# Side-chain swaps in a minibinder against RuvX

A tryptophan on a helix of the Holliday junction resolvase RuvX, from Gammaproteobacteria, marked the site studied here. Around it lay valines, acidic side chains and short loops, which a helical binder of 73 residues was modelled to cover. All structures and binding effects were computed rather than measured, and may be mistaken.

Target sequence: MNKAQVVICFDYGTSKIGVCVGETVTGSANLLDVIDNDRFLADSLKIIFLEWRPDLCIVGEPESPSEDFKKGKKSFVNLIKTEFNLPIEYADETLSSQTVPKETSKHLLDSYSAKIIFEGWFNKK

Starting binder: SLTPEEREERLRQLRIQDKMVRHEHRMKFRALRERLRRIGASREEIRAARREQRAGLREIIRGLVEQVREVLA

The predicted pose of the binder on its target:
Amino acid sequence: MNKAQVVICFDYGTSKIGVCVGETVTGSANLLDVIDNDRFLADSLKIIFLEWRPDLCIVGEPESPSEDFKKGKKSFVNLIKTEFNLPIEYADETLSSQTVPKETSKHLLDSYSAKIIFEGWFNKK
Amino acid sequence: SLTPEEREERLRQLRIQDKMVRHEHRMKFRALRERLRRIGASREEIRAARREQRAGLREIIRGLVEQVREVLA
Repeated sequence: MNKAQVVICFDYGTSKIGVCVGETVTGSANLLDVIDNDRFLADSLKIIFLEWRPDLCIVGEPESPSEDFKKGKKSFVNLIKTEFNLPIEYADETLSSQTVPKETSKHLLDSYSAKIIFEGWFNKK
Repeated sequence: SLTPEEREERLRQLRIQDKMVRHEHRMKFRALRERLRRIGASREEIRAARREQRAGLREIIRGLVEQVREVLA
């Protein structure tokens, strides 16, 4: 481990975006509320970034995404880089099929996916 | 200044301490939420507990990162 960082990880979706917060010291991650991918997205991100002040954002890279997904994700990534001036790293979503604990609230399922993405990223470092 | 061995031992101690602090934090708020559910707590009480849990988690995470940065500096 070369740096201690607070990290926000996103599971981008065209309607909903899963969110988790983690750190590179232990690799533990905590679910945050799923956010809507709508016209208020920048405001939702501002709230998260002001609360957590991350050093880095992680965004998942699925296999074979649709064109709409790619365009929307590019826009999302550009928003984070340009409006919030935060660095982005990408992580493979190859293990997103892991079992979700049944106690996970239905509205947090996308944030559980973000946690899996973060854990995969952290374990490859 | 610390030797590499002292630095590594200090980092190990911080990770152990963090495990304990996070476990205690989770158990505290799990017990609180279970209690609030049993008594039919108001929406305001539930929101206040969630805010407190979130604020405490933020302090734990940021504190850990700050302490490790100090050791690595």

The binder's second helix initially placed Arg54, Leu57 and Arg58 against the target's Trp52, and Ile61, Leu64, Val65 and Val68 over a patch that included the target's Val6 and Val25. From the first helix, binder Asp18 and Arg22 approached the target's Glu23. Each round applied swaps to the running best, beginning with this design.

## Round 1

The swaps p.Arg15Leu and p.Arg54Leu presumably made the binder inferior to the running best, and were discarded. Binder Arg15 had hydrogen-bonded to the backbone of target Val25, while Arg54 had rested on target Leu32 and Trp52. The binder settled differently, and neither leucine, shorter and unable to donate a side-chain hydrogen bond, kept a stable contact.

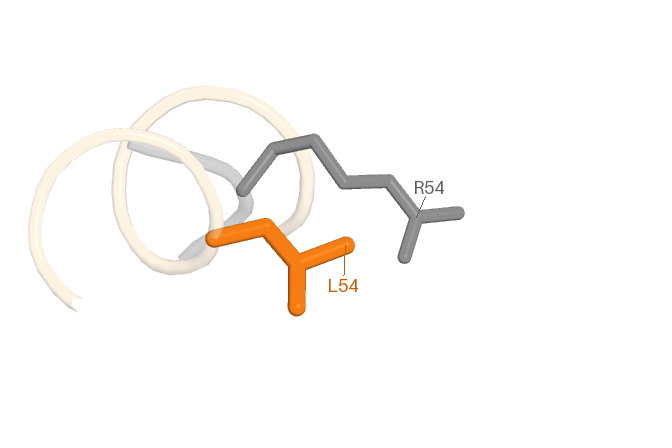
The p.Arg54Leu swap, with the old binder overlaid on the new pose, the old side chain gray, the new orange, and no target residue (otherwise blue) near enough to draw. In every panel, a dashed line is a polar contact in that particular model; the description keeps to bonds found in a majority of the models.

## Round 2

In silico, p.Arg15Glu with p.Ile61Thr left affinity about unchanged, and the running best was retained. Binder Arg15 lost its backbone bond, and position 61 its packing against target Val6 and Glu23. The binder adopted another pose, and these losses did not explain the even result.

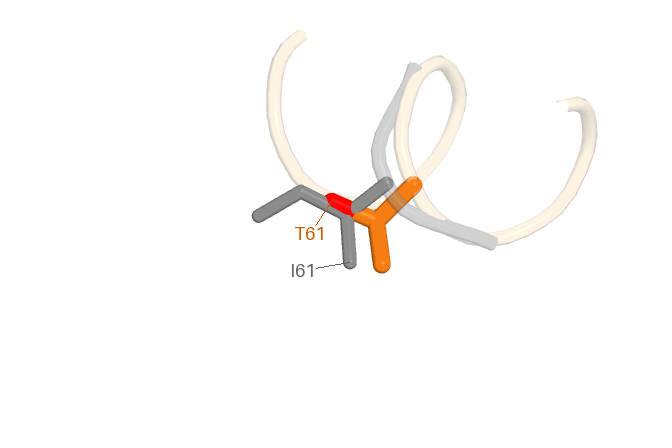
The p.Ile61Thr swap, with the old binder overlaid on the new pose and no target residue in range.

## Round 3

Predicted binding by the p.Ile46Arg and p.Ile61Val variant surpassed that of the running best, which it replaced. Binder position 46 made no lasting contact in either form. Val61 kept the isoleucine's contacts with target Val6 and Glu23 and added Trp52, while binder Arg62 gained a hydrogen bond to the backbone of target Arg53. The smaller side chain may have let the helix sit closer, although neither swap was tested alone.

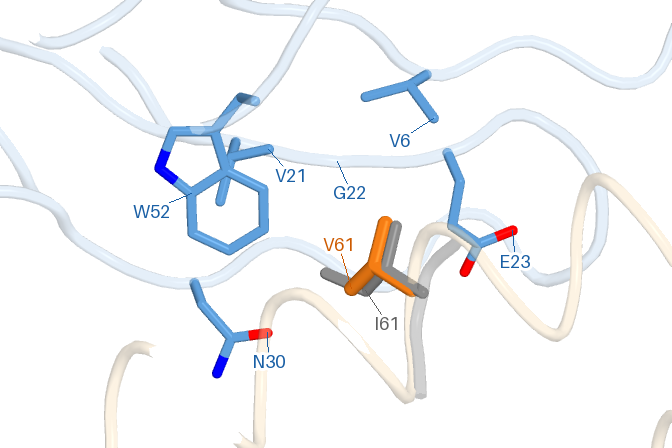
The p.Ile61Val swap among target Val6, Glu23, Asn30 and Trp52.

## Round 4

Were the binder to take on p.Val61Arg and p.Val65Ile, the expected result would be a loss of binding, so both were dropped. Binder Val61 had touched target Val6, Glu23 and Trp52, and Val65 had covered target Ala4, Gln5 and Val6. Neither replacement engaged in the altered pose, perhaps because this close-fitting patch could not accommodate extra bulk or charge.

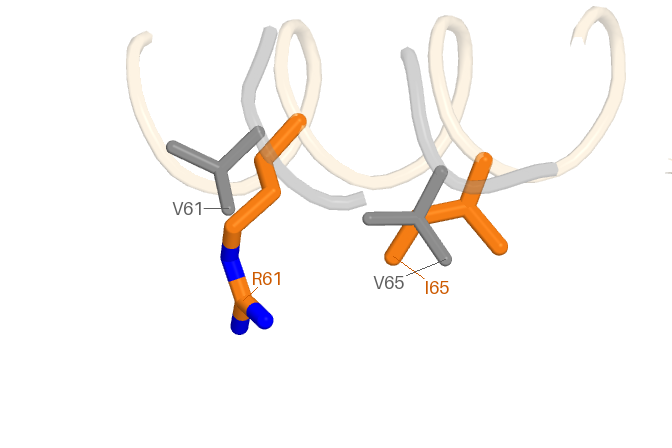
The p.Val65Ile and p.Val61Arg swaps, with the old binder overlaid on the new pose and no target residue in range.

## Round 5

After p.Asp18Phe and p.Leu57Phe, predicted affinity was much lower, and the variant was set aside. Removing binder Asp18 eliminated a like charge near target Glu23, but Leu57 had been nestled against target Asn30 and Trp52. The binder moved and neither ring found a steady partner; the larger residue at 57 possibly fitted poorly.

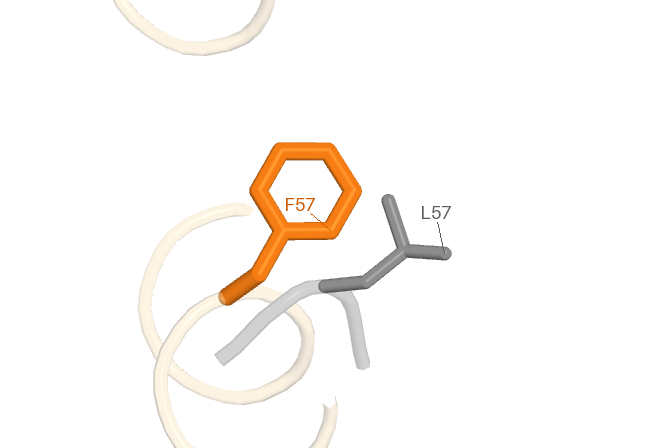
The p.Leu57Phe swap, with the old binder overlaid on the new pose and no target residue in range.

## Round 6

Together, p.Asp18Phe, p.Arg22Leu and p.Leu64Phe presumably made the binder superior to the running best, and all were carried forward. Binder Phe18 replaced a potentially repulsive charge with packing on target Glu23, Thr26 and Ser28. Phe64 extended the leucine's contact with target Val25 to Glu23 and Thr26. Leu22 gave up a salt bridge to target Glu23 and only grazed Ser28 and Asn30.

Elsewhere, binder Arg15 now lay against target Val25 and Thr26, and binder Lys19 hydrogen-bonded to Thr26. Broader burial of this loop plausibly outweighed the lost salt bridge, though no swap could be credited individually.

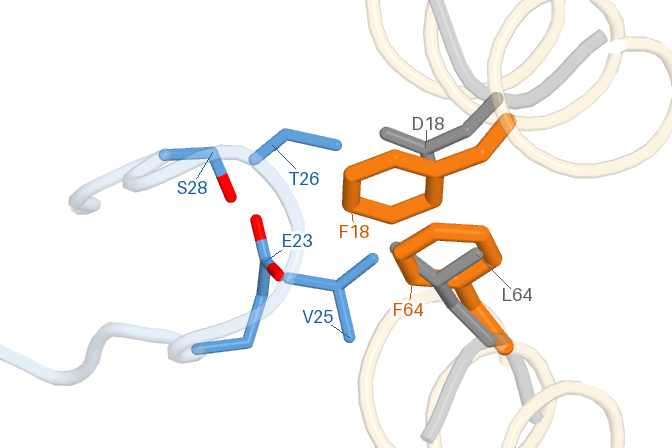
The p.Leu64Phe and p.Asp18Phe swaps beside target Glu23, Val25, Thr26 and Ser28.

## Round 7

In silico, p.Lys19Arg with p.Arg38Glu scarcely altered affinity, and neither was kept. Binder Arg19 still leaned on target Thr26 but lacked the lysine's hydrogen bond, suggesting that this bond was dispensable. Binder position 38 held no steady contact with either charge.

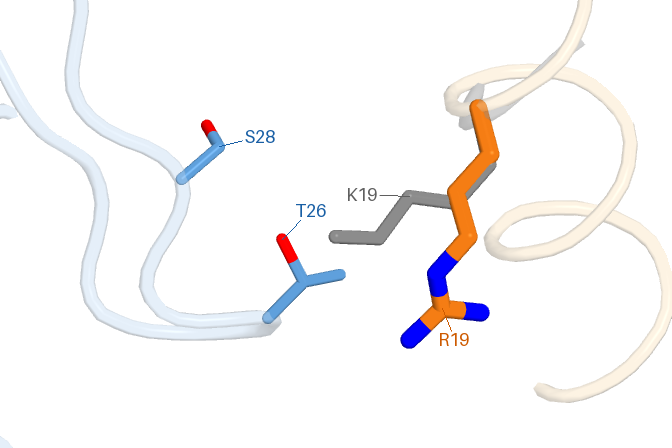
The p.Lys19Arg swap beside target Thr26 and Ser28.

## Round 8

Predicted binding by the p.Lys19Asn and p.Leu57Ser variant trailed far behind that of the running best, which stood. No reliable pose emerged. Shortening binder Lys19 may have cost its reach to target Thr26, while a small, polar serine at 57 offered little of the leucine's nonpolar surface to target Asn30 and Trp52.

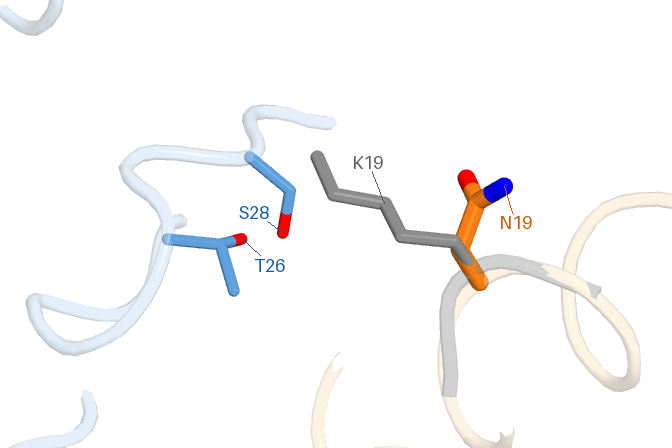
The p.Lys19Asn swap near target Thr26 and Ser28, with the variant overlaid on the earlier pose.

## Round 9

Had the binder kept p.Leu22Phe, p.Arg58Asn and p.Arg62Gln, the predicted result would have been a large loss of binding. The variant could not be placed with confidence. Binder Leu22 had been marginal, but Arg58 had formed a salt bridge with target Glu51, and Arg62 had hydrogen-bonded to the backbone of target Trp52 and Arg53. Both arginines had also lain against Trp52, and shorter, neutral amides probably could not reproduce this arrangement.

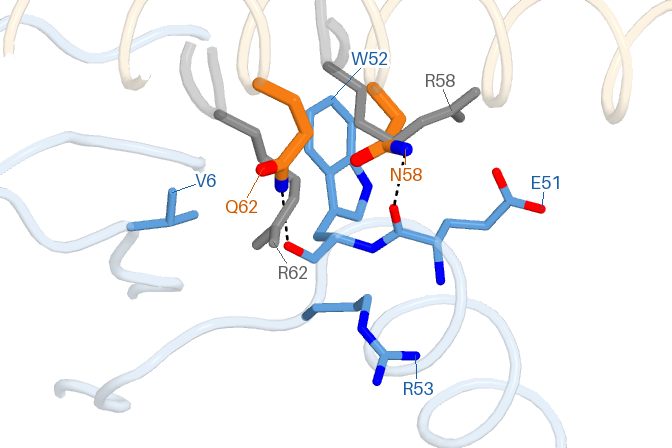
The p.Arg62Gln and p.Arg58Asn swaps near target Val6, Glu51, Trp52 and Arg53.

## Round 10

After p.Val65Ala and p.Arg69Lys, computed affinity was far lower, and both were rejected. Binder Val65 had covered target Ala4, Gln5 and Val6, while Arg69 had bonded to the backbone of target Ala4 and paired with Asp55. Neither replacement held a contact in the changed pose. Alanine may have underfilled the patch, and lysine, despite its charge, lacked arginine's broad hydrogen-bonding group.

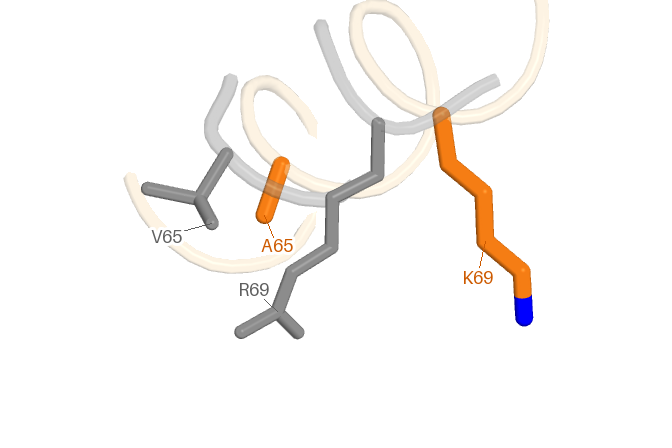
The p.Val65Ala and p.Arg69Lys swaps, with the old binder overlaid on the new pose and no target residue in range.

## Round 11

The combination of p.Arg58Glu, p.Arg62Glu and p.Val65Gln presumably left the binder inferior to the running best, and was abandoned. The binder shifted, with all three positions disengaged. In the former pose, the glutamates would have brought negative charge towards target Glu51 and nearby backbone carbonyls, and the glutamine a polar group onto target Val6.

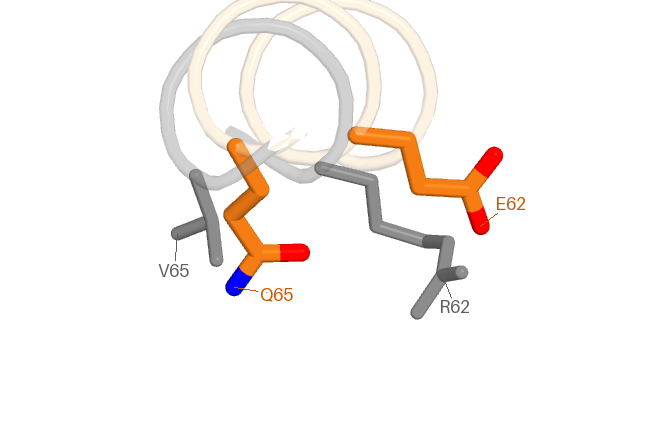
The p.Arg62Glu and p.Val65Gln swaps, with the old binder overlaid on the new pose and no target residue in range.

## Round 12

In silico, p.Arg15Gln with p.Arg58Gln lowered affinity sharply, leaving the running best in place. No dependable pose was found. Binder Arg15 had covered target Val25 and Thr26, and Arg58 target Glu51 and Trp52. Since replacing Arg15 had been tolerated in round 2, albeit in another pose, the missing salt bridge at 58 was the likelier cause.

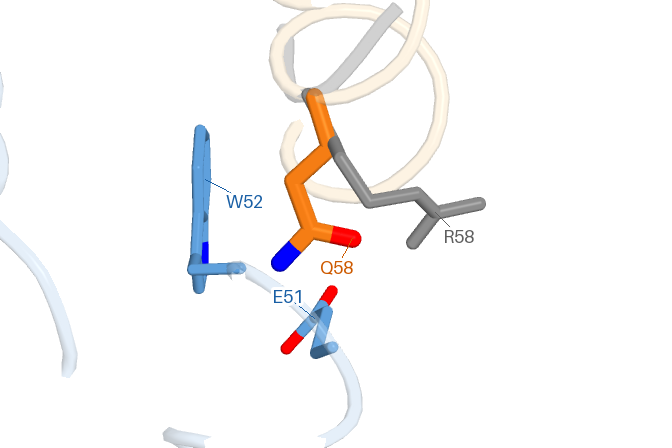
The p.Arg58Gln swap near target Glu51 and Trp52, with the variant overlaid on the earlier pose.

## Round 13

Modelled binding by the p.Phe18His, p.Leu22Tyr and p.Arg58Asp variant trailed that of the running best, and it went no further. The pose changed, and none of the new side chains held the target. Histidine was a more polar substitute for binder Phe18 against target Thr26, and aspartate was probably unwelcome beside target Glu51.

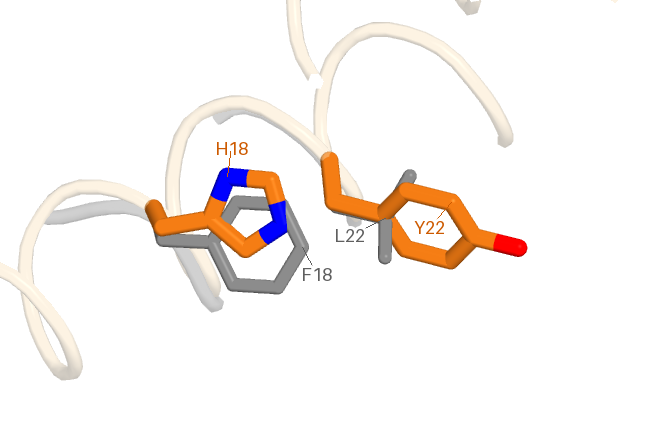
The p.Phe18His and p.Leu22Tyr swaps, with the old binder overlaid on the new pose and no target residue in range.

## Round 14

Adopting p.Phe18Leu, p.Arg58Asp and p.Val65Arg would have brought a predicted loss of binding, so the running best remained. All three positions lost their contacts as the binder relocated. Besides the charge reversal facing target Glu51, a long, charged arginine seemed ill suited to the binder's compact seat on target Ala4 and Val6.

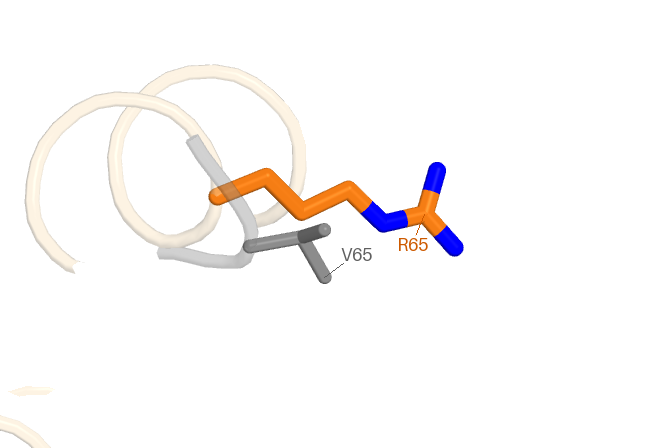
The p.Val65Arg swap, with the old binder overlaid on the new pose and no target residue in range.

## Round 15

After p.Leu57Phe and p.Arg62Lys, expected affinity was much lower, and neither was retained. Binder Phe57 kept target Asn30 and Trp52 and also reached Ala29, but Lys62 lost the arginine's backbone bonds and merely brushed target Glu51 and Trp52. Binder Arg15, Arg26 and Arg54 also lost contacts with target Thr26, Asn30 and Glu51, respectively. The ring may have wedged the surfaces apart, consistent with round 5, although the lysine could equally have contributed.

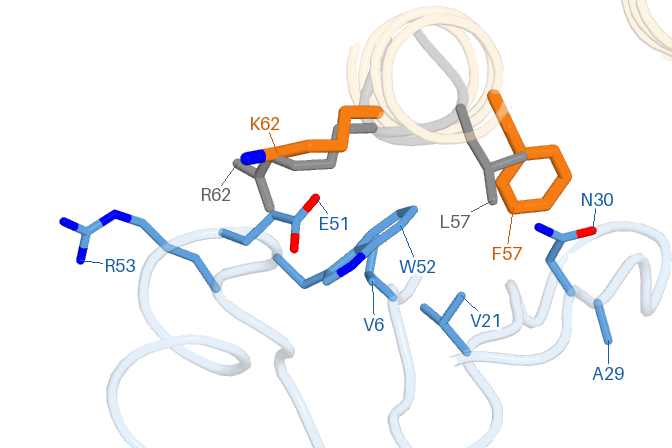
The p.Leu57Phe and p.Arg62Lys swaps among target Ala29, Asn30, Glu51, Trp52 and Arg53.

## Round 16

The swaps p.Lys19Ala, p.Arg26Pro and p.Phe64Tyr presumably made the binder far inferior to the running best, and were discarded. No credible pose resulted. Alanine removed the binder side chain that had bonded to target Thr26. Proline removed the one bonded to target Asn30 and the Ala29 backbone, and may have distorted the first helix. Tyrosine added a hydroxyl to the ring that had packed against target Val25.

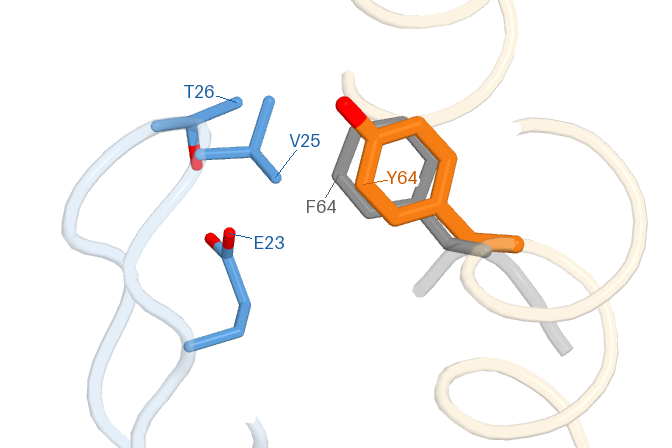
The p.Phe64Tyr swap near target Glu23, Val25 and Thr26, with the variant overlaid on the earlier pose.

## What the target wanted from a binder

The best design overall came from round 6 and carried p.Asp18Phe, p.Arg22Leu, p.Ile46Arg, p.Ile61Val and p.Leu64Phe. Its interface was modelled confidently, and its predicted binding far exceeded that of the starting design.

Final binder: SLTPEEREERLRQLRIQFKMVLHEHRMKFRALRERLRRIGASREERRAARREQRAGLREIVRGFVEQVREVLA

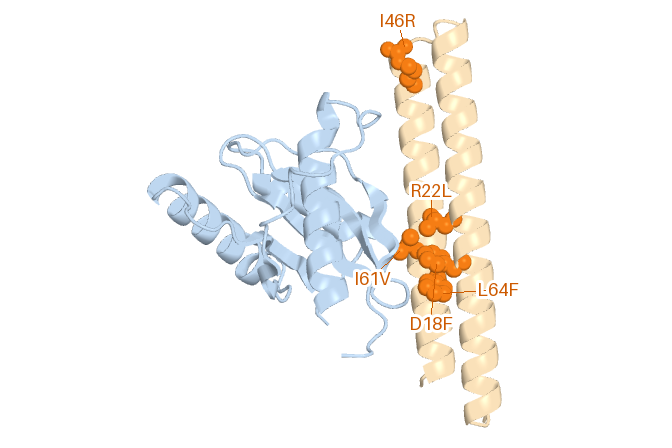
The final complex, with the target pale blue, the binder pale orange and side chains differing from the start as orange spheres.

Because swaps always came in groups, preferences at individual positions remained inferences. The predictions favored a compact nonpolar core on the binder: leucine at 57 and valine at 61 against target Trp52, with valines at 65 and 68 over target Ala4 and its neighbors. They also favored phenylalanines at binder positions 18 and 64 around target Glu23, Val25 and Thr26, flanked by Arg15 and a long side chain, lysine or arginine, at 19.

Around this core, the models favored binder arginines: at 54 and 58 for target Glu51, at 62 for the Trp52 and Arg53 backbone, at 69 for Ala4 and Asp55, and at 26 for Ala29 and Asn30. They argued against neutral or acidic replacements at 58, lysine at 62 or 69, phenylalanine or serine at 57, arginine at 61, and every tested departure from valine at 65.